# Designing a minibinder against LolA: worked steps at a greasy, acid-edged surface

The surface at issue is a broad sheet of strands, flanked by short helical stretches and loops, on the outer membrane lipoprotein carrier protein LolA from Euryhalocaulis. LolA proteins ferry lipoproteins across the periplasm to the outer membrane. The structures and binding effects described here are all computed predictions; none has been measured.

Target sequence: MKALYSLCLLLLVPQAAHSNDIAALEAAISDAEARLEDHESTRFSFRKTIEQPDVRVVLRYDPSQKPPWSVIGEETDAAEAASRSHNESLAGAEEPPDRDALITDPRRLLTAGETDFLREEDGAWVYNFDLKEGVEMAGGGERADITRYLDGEVFVDKESGRLSGMRFFAPEPFKPAPVAKVKEMNVRIDFAPVDGGEGPLVSVREETKVSGSAMFQNFSEQSTTTYSGFEMVETAPE

Starting binder, a 70-residue minibinder: DEDDEEALDKMRDFMKEFFSAFLGLDEEDFDSFYDDFKDLLKKKGIDPSDRSTLIRTFISYLFFYLRLRR

This is the structural model for those sequences.
């Protein structure tokens, strides 16, 4: 009896070779959920900087203001359009979202039987995921036909064990329209704790690269969004 | 002018199809985007009959617009 239990206990010990299986991803997701739950009533203001080669837009989100999005920095037509668009995206909600940069539903990255370890890259474990769930986690919410052409990857930092980023990309060229071809598409999103410590995970950087041709004209576009200057704001009374 | 509007109309269906692939099938959003895009062309003095410039401008603006919506 005791020898049989001792053998069973040895068989239940996690293998060191399993450090790169989905258990590490599940732990990273549980950590992200715990951080969010521990800060459920916490709201943040922050800066959102959108950059392309010759365009820079800086917005502030402040959940205590109405409207919550405003232009800071240079007040160009592009900046005003961005502020209006961000505020208009909130117009259908009974309450404005107060967690635009937060990782609010990380559990959606786990698709039953669909998530596998892929590789180690730059100090991170990399896993595939269902792109539909990844788009919703990133705050996209938008239904886009191109998701059928894209693969999703999620990153877990080996040293910290935290979710550290995600990526959407086209594994092969695709045609979104009869006279258009996307040759390369890559979206990278980096995560970090909002305060460098025990706070909720936030997006801190998003980078998009797209290239291809349309109507026989080549194009190559790159843009970067950064989120910075996070500050707590008081929760409104009930 | 009439020639400029005709050039844009010939490209409108392509632009709508490309837009829909990246932003979904929301026709009101495309109409708003398209009006803004036409205003951009006028502001920058871009000749819509210059197809290569028109397409590059549309693609660049679409991906910038996508970032504005996020």

On the target, V55, V57, A180, V182, M185, V210, M215 and F219 offer greasy contact. Polar Q52, Q217, S223 and T225 lie among them, and D54, D77, E142, D145, E206 and E221 add negative charge. The binder has three helices. Each step below mutates the parent sequence, meaning the best design so far, and a mutation is carried forward only when the answer says so.

## E17K/A21Q/F64V/R70K

Q: The starting design is the parent sequence, and the model cannot place it reliably on the target, so its residues have no dependable contacts to describe. E17K reverses a charge and A21Q adds a longer polar side chain, both in helix 1. F64V trims an aromatic in helix 3, and R70K keeps the positive charge in the C-terminal loop. How does the combination fare?

A: It is predicted to be damaging, and the parent sequence stays. The new side chains have no reliable placement either, so contacts cannot explain the result or single out a mutation.

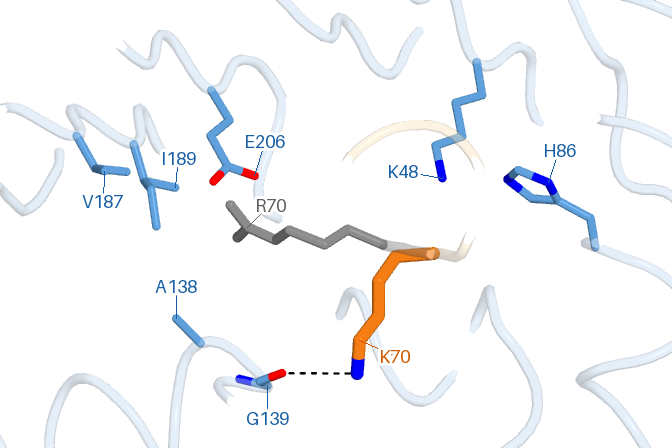
Close-up of R70K with target residues K48, H86, A138, G139, V187, I189 and E206; the old side chain is gray, the new one orange and the target blue. Only one of the repeated predictions is pictured each time, with dashes for its possible hydrogen bonds; some don't hold up in repeat predictions, and the text doesn't count them.

## L25K/L40V/R56L/L68V

Q: L25K puts a positive charge in the loop after helix 1. L40V shortens a greasy side chain in helix 2, R56L swaps charge for grease in helix 3, and L68V makes a small trim near that helix's end. The parent's contacts are still unknown. Is this set an improvement?

A: By the model, this variant is less likely to bind, so nothing is carried forward. With no trustworthy interface before or after, the cause stays open.

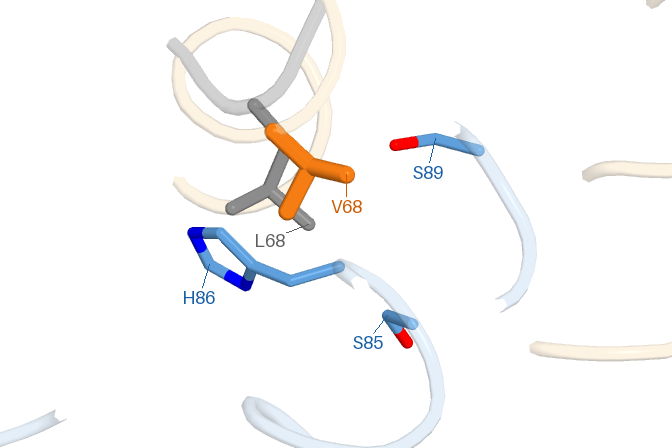
Close-up of L68V with target residues S85, H86 and S89, the old binder laid onto the new pose.

## E17L/A21S/F63L/R67L

Q: Two charged residues, E17 in helix 1 and R67 in helix 3, become leucine. A21S adds a small hydroxyl, and F63L replaces an aromatic with a branched chain. None of the old residues has a dependable contact. Does a greasier binder do better?

A: No, the mutations together are predicted to be damaging, and the parent sequence is kept. Again no reliable contacts exist to say which of the four matters.

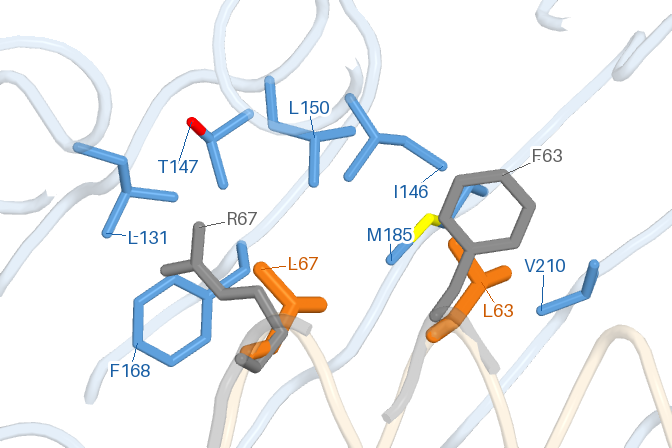
Close-up of R67L and F63L with target residues L131, I146, T147, L150, F168, M185 and V210, the old binder laid onto the new pose.

## F14N/L25R/L66V/R67Y

Q: F14N turns an aromatic in helix 1 into a small polar residue, and L25R adds positive charge to the loop. In helix 3, L66V is a slight trim and R67Y trades charge for an aromatic ring with a hydroxyl. The parent is still without a reliable placement. What should be expected?

A: The set is predicted to be tolerated, with binding about as likely as before. It brings no gain, so the parent sequence stays. Opposing effects could cancel within the set, but the missing contacts leave that untested.

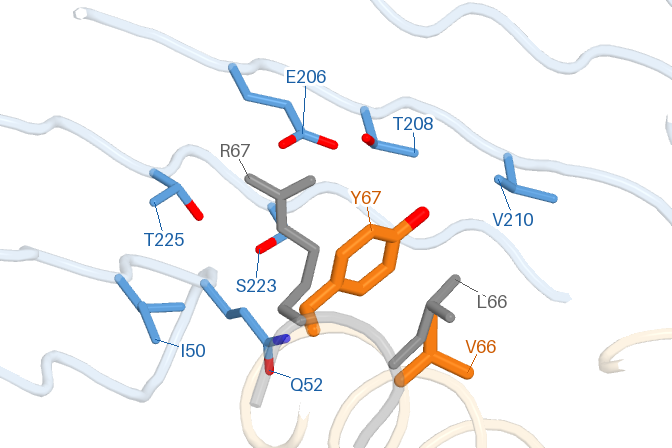
Close-up of R67Y and L66V with target residues I50, Q52, E206, T208, V210, S223 and T225.

## S52P

Q: S52 sits at the start of helix 3, and its contacts in the parent are unknown. Proline removes the hydroxyl and stiffens the backbone. Can this position accept it?

A: In this parent the mutation is predicted to be damaging, and it is not kept. Neither version is placed well enough to show why.

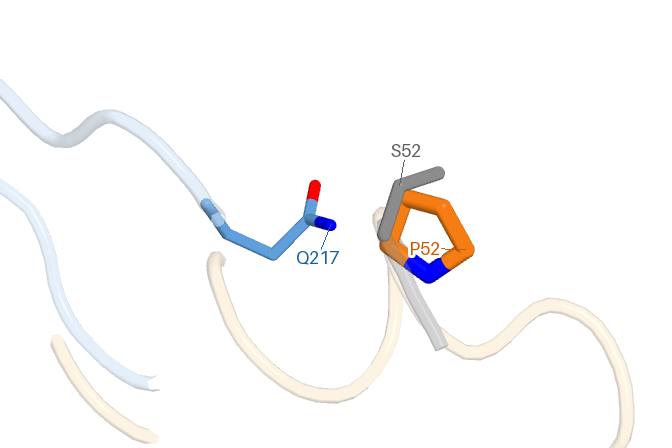
Close-up of S52P with target residue Q217.

## F14Y

Q: F14, in helix 1, gains a single hydroxyl and keeps its ring. What it touches in the parent cannot be said. Is so small a change harmless?

A: The model finds the tyrosine variant less likely to bind, and phenylalanine stays. The added polarity may be unwelcome, though no dependable contact confirms it.

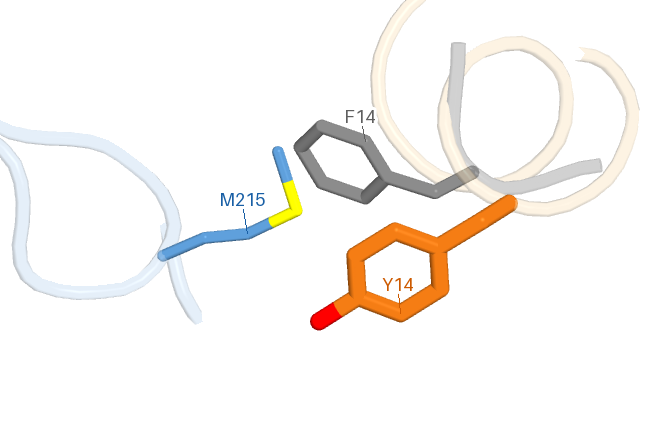
Close-up of F14Y with target residue M215, the old binder laid onto the new pose.

## R67Q

Q: R67 lies late in helix 3, with no reliable contact in the parent. Glutamine removes its positive charge but keeps a fairly long polar side chain. What does that do?

A: This variant is far more likely to bind, by the model, and R67Q joins the parent sequence. The binder now has a confident predicted placement, in which Q67 rests against target I50 and S223 and hydrogen-bonds to T225. A likely reason is that an uncharged polar side chain suits this mixed patch.

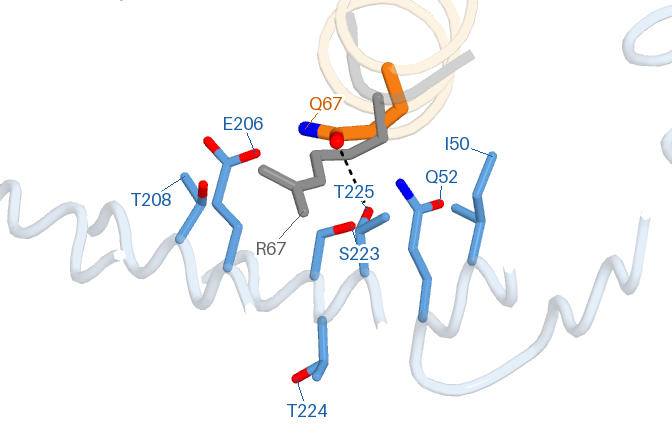
Close-up of R67Q with target residues I50, Q52, E206, T208, S223, T224 and T225.

## A21L/S60D/L68A/R70H

Q: Contacts can now be read. A21 makes backbone-to-backbone hydrogen bonds with target D145 and I146 and sits against P176. S60 hydrogen-bonds to E221, L68 leans on A82, and R70 hydrogen-bonds to Y227. The mutations enlarge A21, give S60 a negative charge, shrink L68 and exchange R70 for histidine. Do they help?

A: Together they are predicted to be damaging, and the parent sequence is unchanged. L21 still meets P176 but loses the backbone bonds. D60 lies near E221, A68 makes a backbone hydrogen bond to H86, and H70 only grazes K48, G139 and Y227. E17 and F22 also lose contacts, with A177 and with P176 and V182. Like charges at D60 and E221 probably contribute, but the step does not isolate them.

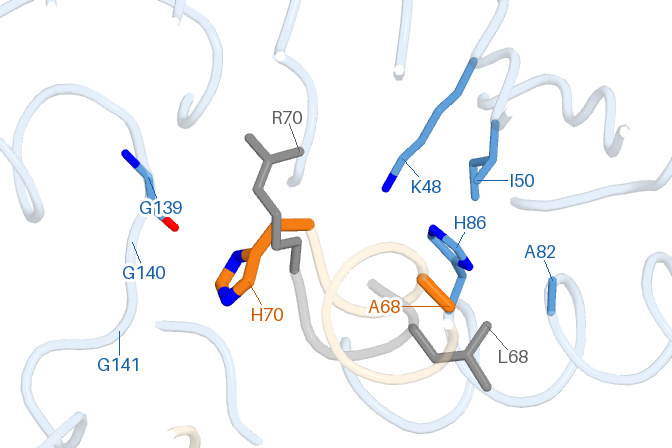
Close-up of R70H and L68A with target residues K48, I50, A82, H86, G139, G140 and G141.

## S20A/A21G/L23E/F64W

Q: In helix 1, S20 brushes D145, A21 holds its backbone bonds to D145 and I146 and its contact with P176, and L23 has a backbone-to-backbone bond with G141. In helix 3, F64 lies against Q52, V55 and V57. The mutations trim S20 and A21, make L23 acidic and widen F64 to tryptophan. What follows?

A: The variant is far less likely to bind, by the model, and is set aside. Its placement is no longer reliable, so no new contacts can be given. L23E adds negative charge near a loop that already holds E142 and D145, which may hurt, but the four mutations cannot be separated.

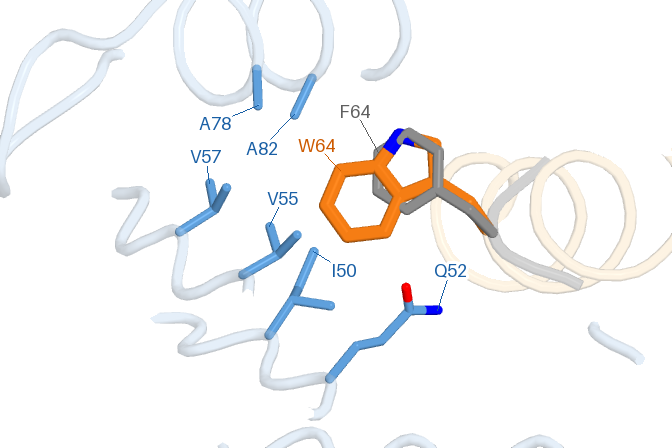
Close-up of F64W with target residues I50, Q52, V55, V57, A78 and A82.

## L23V

Q: L23, near the end of helix 1, meets the target through its backbone bond with G141. Valine is also greasy but smaller. Does the trim matter?

A: It is predicted to be strongly advantageous, and L23V is carried forward. V23 lightly touches G140, E142 and A144, and the bond with G141 is no longer seen. F18 gains contact with F219, while F14 loses V179 and F22 loses V182. These mixed changes do not explain so large a gain.

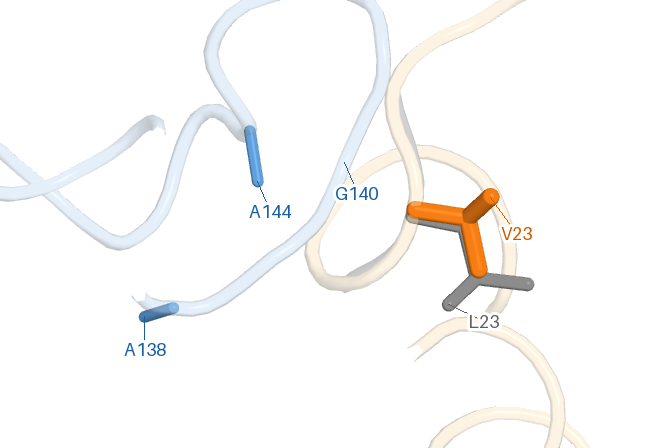
Close-up of L23V with target residues A138, G140 and A144.

## F14L/E17Y/F63L/R70W

Q: F14 now sits against A180, A214 and M215, E17 against A177 and P178, and F63 against V210 and E221. R70 forms a salt bridge with E206. The mutations replace two phenylalanines with leucine and two charged residues with aromatics. Is the trade worthwhile?

A: It is predicted to be severely damaging, so the parent sequence stands. The binder shifts on the target. L14 keeps A214 and M215, Y17 keeps A177 and P178, and L63 spreads over V210, E221, Q222 and S223. W70 moves among I103, V135, M166 and F191, with a backbone hydrogen bond to T104. A21 loses its bond with D145, and both A21 and F22 lose P176. Losing the charge pair with E206 is a plausible part of the cost, though not a proven one.

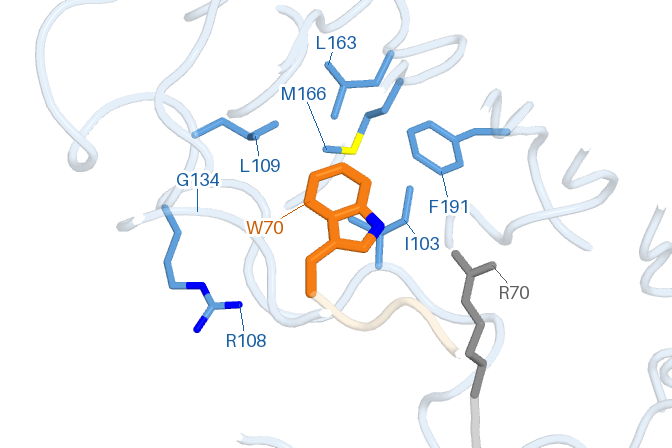
Close-up of R70W with target residues I103, R108, L109, G134, L163, M166 and F191, the old binder laid onto the new pose.

## S52P, with R67Q and L23V in place

Q: Proline is tried again at the start of helix 3, now in a parent whose S52 touches target Q217. Does the new background change the answer?

A: Here the mutation is predicted to be tolerated, with no real change, and serine is retained. P52 touches Q217 just as S52 does, which fits the neutral result.

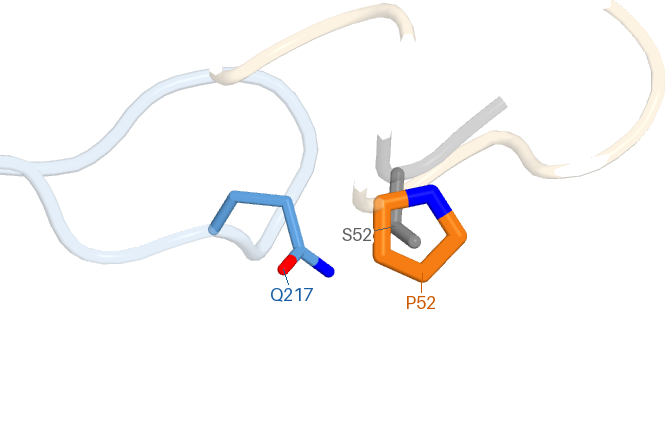
Close-up of S52P with target residue Q217.

## L25K/D26N/S60K/L68V

Q: L25 only grazes E142, and its neighbor D26 has no steady contact. S60 hydrogen-bonds to E221, and L68 lies against A82, S85 and H86. Two mutations add positive charge, one removes a negative charge and one trims a greasy side chain. Does the balance improve?

A: Yes, the set is predicted to be advantageous, and all four mutations enter the parent sequence. K25 rests against E142, and K60 forms a salt bridge with D54. N26 still has no steady contact. V68 keeps A82 and H86 and adds a backbone hydrogen bond to H86. Positive charge facing the target's acids is a likely contributor, but the gain belongs to the set.

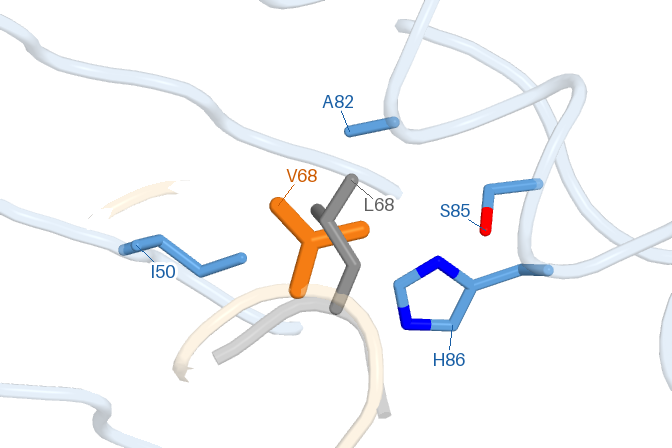
Close-up of L68V with target residues I50, A82, S85 and H86.

## S52P, with K25, N26, K60 and V68 in place

Q: S52 still touches Q217 in the newest parent. Is proline any more useful here?

A: It is again predicted to be tolerated, neither better nor worse, and is not adopted. P52 keeps Q217, while K25 loses its contact with E142. The unchanged contact at position 52 fits the flat result.

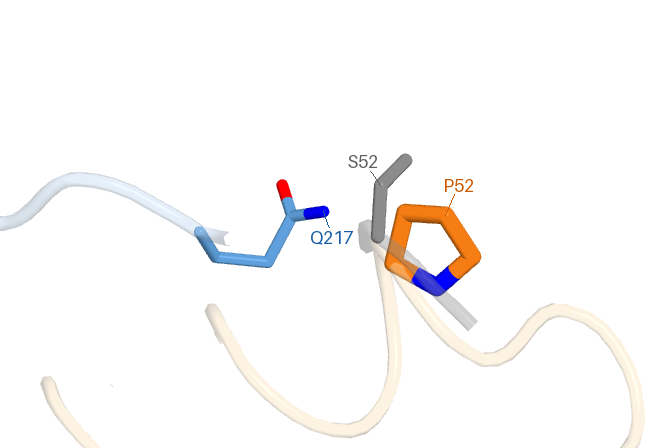
Close-up of S52P with target residue Q217, in the later parent.

## F64H

Q: F64, in helix 3, lies against Q52, V55, V57 and A78. Histidine keeps a ring, but a smaller and more polar one. Can it take over?

A: The histidine variant is less likely to bind, by the model, and F64 stays. H64 merely brushes Q52, and K25 loses E142. A polar ring probably suits the greasy V55 and V57 poorly.

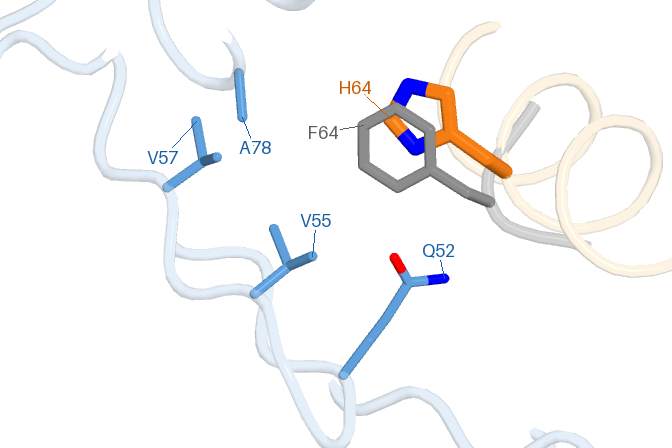
Close-up of F64H with target residues Q52, V55, V57 and A78.

## E17S

Q: E17, in helix 1, rests against A177 and P178. Serine is shorter and uncharged. How much does the glutamate matter?

A: Little, it seems: the mutation is predicted to be tolerated, and the parent sequence keeps E17. S17 makes only light contact with P176 and A177. Q67 gains a hydrogen bond to T208, and K25 loses E142. E17 has no charged partner among its contacts, which may be why its loss costs so little.

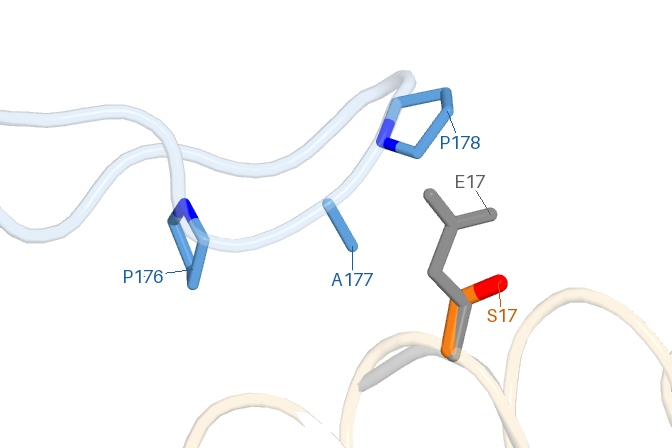
Close-up of E17S with target residues P176, A177 and P178.

## F14H/V23F/I59M/Q67N

Q: F14 covers A180, A214 and M215, V23 grazes A144, I59 meets F219 and E221, and Q67 rests on I50 and S223. The mutations make F14 more polar, enlarge V23, exchange I59 for a flexible methionine and shorten Q67. What is the combined effect?

A: It is predicted to be severely damaging, and none of it is kept. H14 meets V179 and M215, F23 still only grazes A144, and M59 meets A214 and F219. N67 has just faint contacts with K48, I50, Q52, T208 and S223. F58 gains M215, but F22 loses P176, I55 loses A214 and R56 loses its hydrogen bond to Q217. The shorter N67 may reach its patch less well, one possible cause among four mutations.

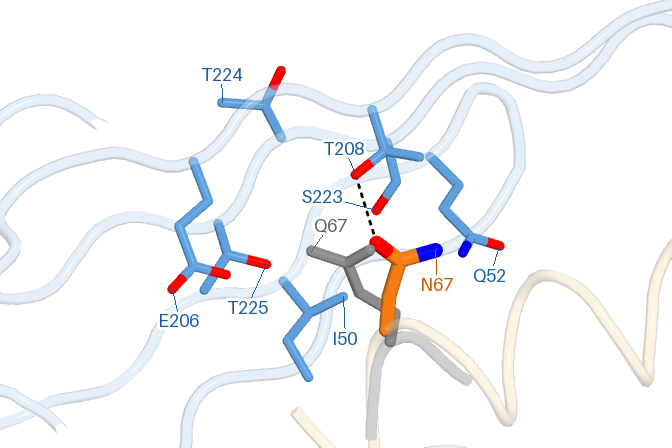
Close-up of Q67N with target residues I50, Q52, E206, T208, S223, T224 and T225.

## M11F/F14M/D29Y/R69I

Q: In helix 1, M11 touches M215 and F14 covers A180, A214 and M215. D29, in helix 2, has no steady contact, and R69, in helix 3, grazes S85. The mutations swap aromatic and flexible side chains in helix 1 and remove two charges elsewhere. Does the interface hold?

A: By the model, this variant is far less likely to bind, and the parent sequence stays. F11 has no steady contact, M14 meets V179 and M215, Y29 remains without one, and I69 makes a backbone hydrogen bond to S85. F22 loses P176, I55 loses A214 and F64 loses V57. Weaker greasy contact fits the drop, but no single mutation can be blamed.

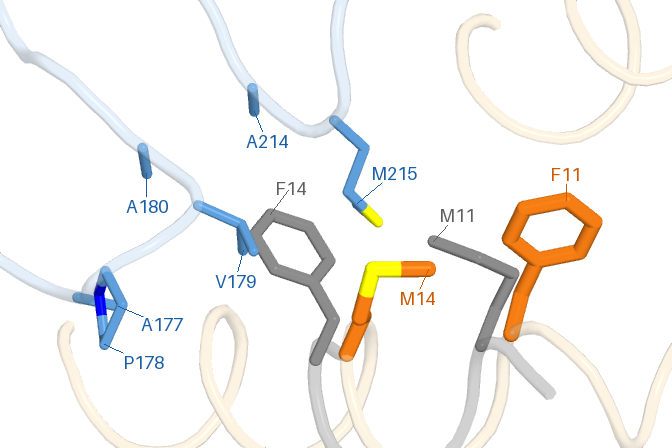
Close-up of F14M and M11F with target residues A177, P178, V179, A180, A214 and M215.

## The best design

The best design is the parent sequence that stands after these steps, carrying L23V, L25K, D26N, S60K, R67Q and L68V. It is predicted to be far more likely to bind than the starting design, and its modelled interface is confident.

Final binder: DEDDEEALDKMRDFMKEFFSAFVGKNEEDFDSFYDDFKDLLKKKGIDPSDRSTLIRTFIKYLFFYLQVRR

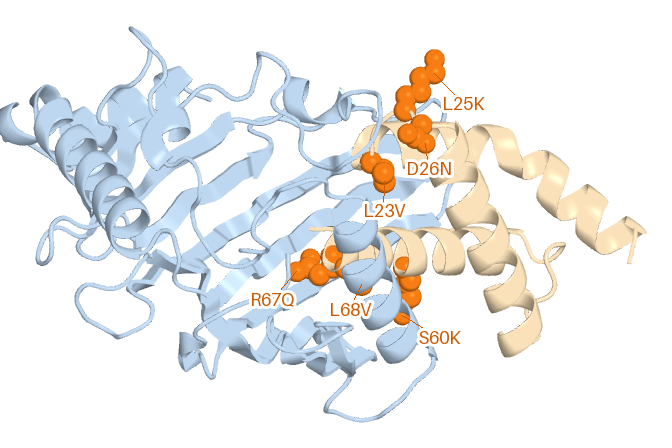
The whole final complex, target pale blue and binder pale orange, with side chains that differ from the start as orange spheres.

## What this target wants from a binder

The predictions favor a greasy core built from two helices. From helix 1, F14, F18 and F22 cover A180, M185, P176, I146, M215 and F219. From helix 3, I55, I59, F63 and F64 reach A214, F219, V210, V55 and V57. Large greasy side chains belong here. The clearest evidence is at F64, where histidine alone is predicted to be damaging, and at F14, where tyrosine alone is too, though that was judged before the binder had a reliable placement. Other replacements at F14, F63 and F64 came in groups, and none of those groups improved on its parent.

Around this core, the predictions favor positive charge facing the target's acids: K43 with D77, K60 with D54 and R70 with E206. Every group that changed R70 is predicted to be damaging, even the one with lysine, so arginine is the safer choice, with the doubt that grouping brings. Acidic side chains near E221 or the E142 to D145 loop are best avoided, though that too rests on grouped mutations.

Position 67 favors glutamine, the best-supported single choice, beside I50, S223 and T225. Position 23 favors valine over leucine, for reasons the contacts leave unclear. A21 is best left small: its backbone bonds with D145 and I146 lie close against the target, and every group that altered it fares worse. E17 and S52 look forgiving in the placed binder, so they are sensible places to vary for other purposes.

Background matters as well. L25K and L68V appear in one group predicted to be damaging and in another predicted to be advantageous, so a mutation is best judged again whenever the parent sequence changes.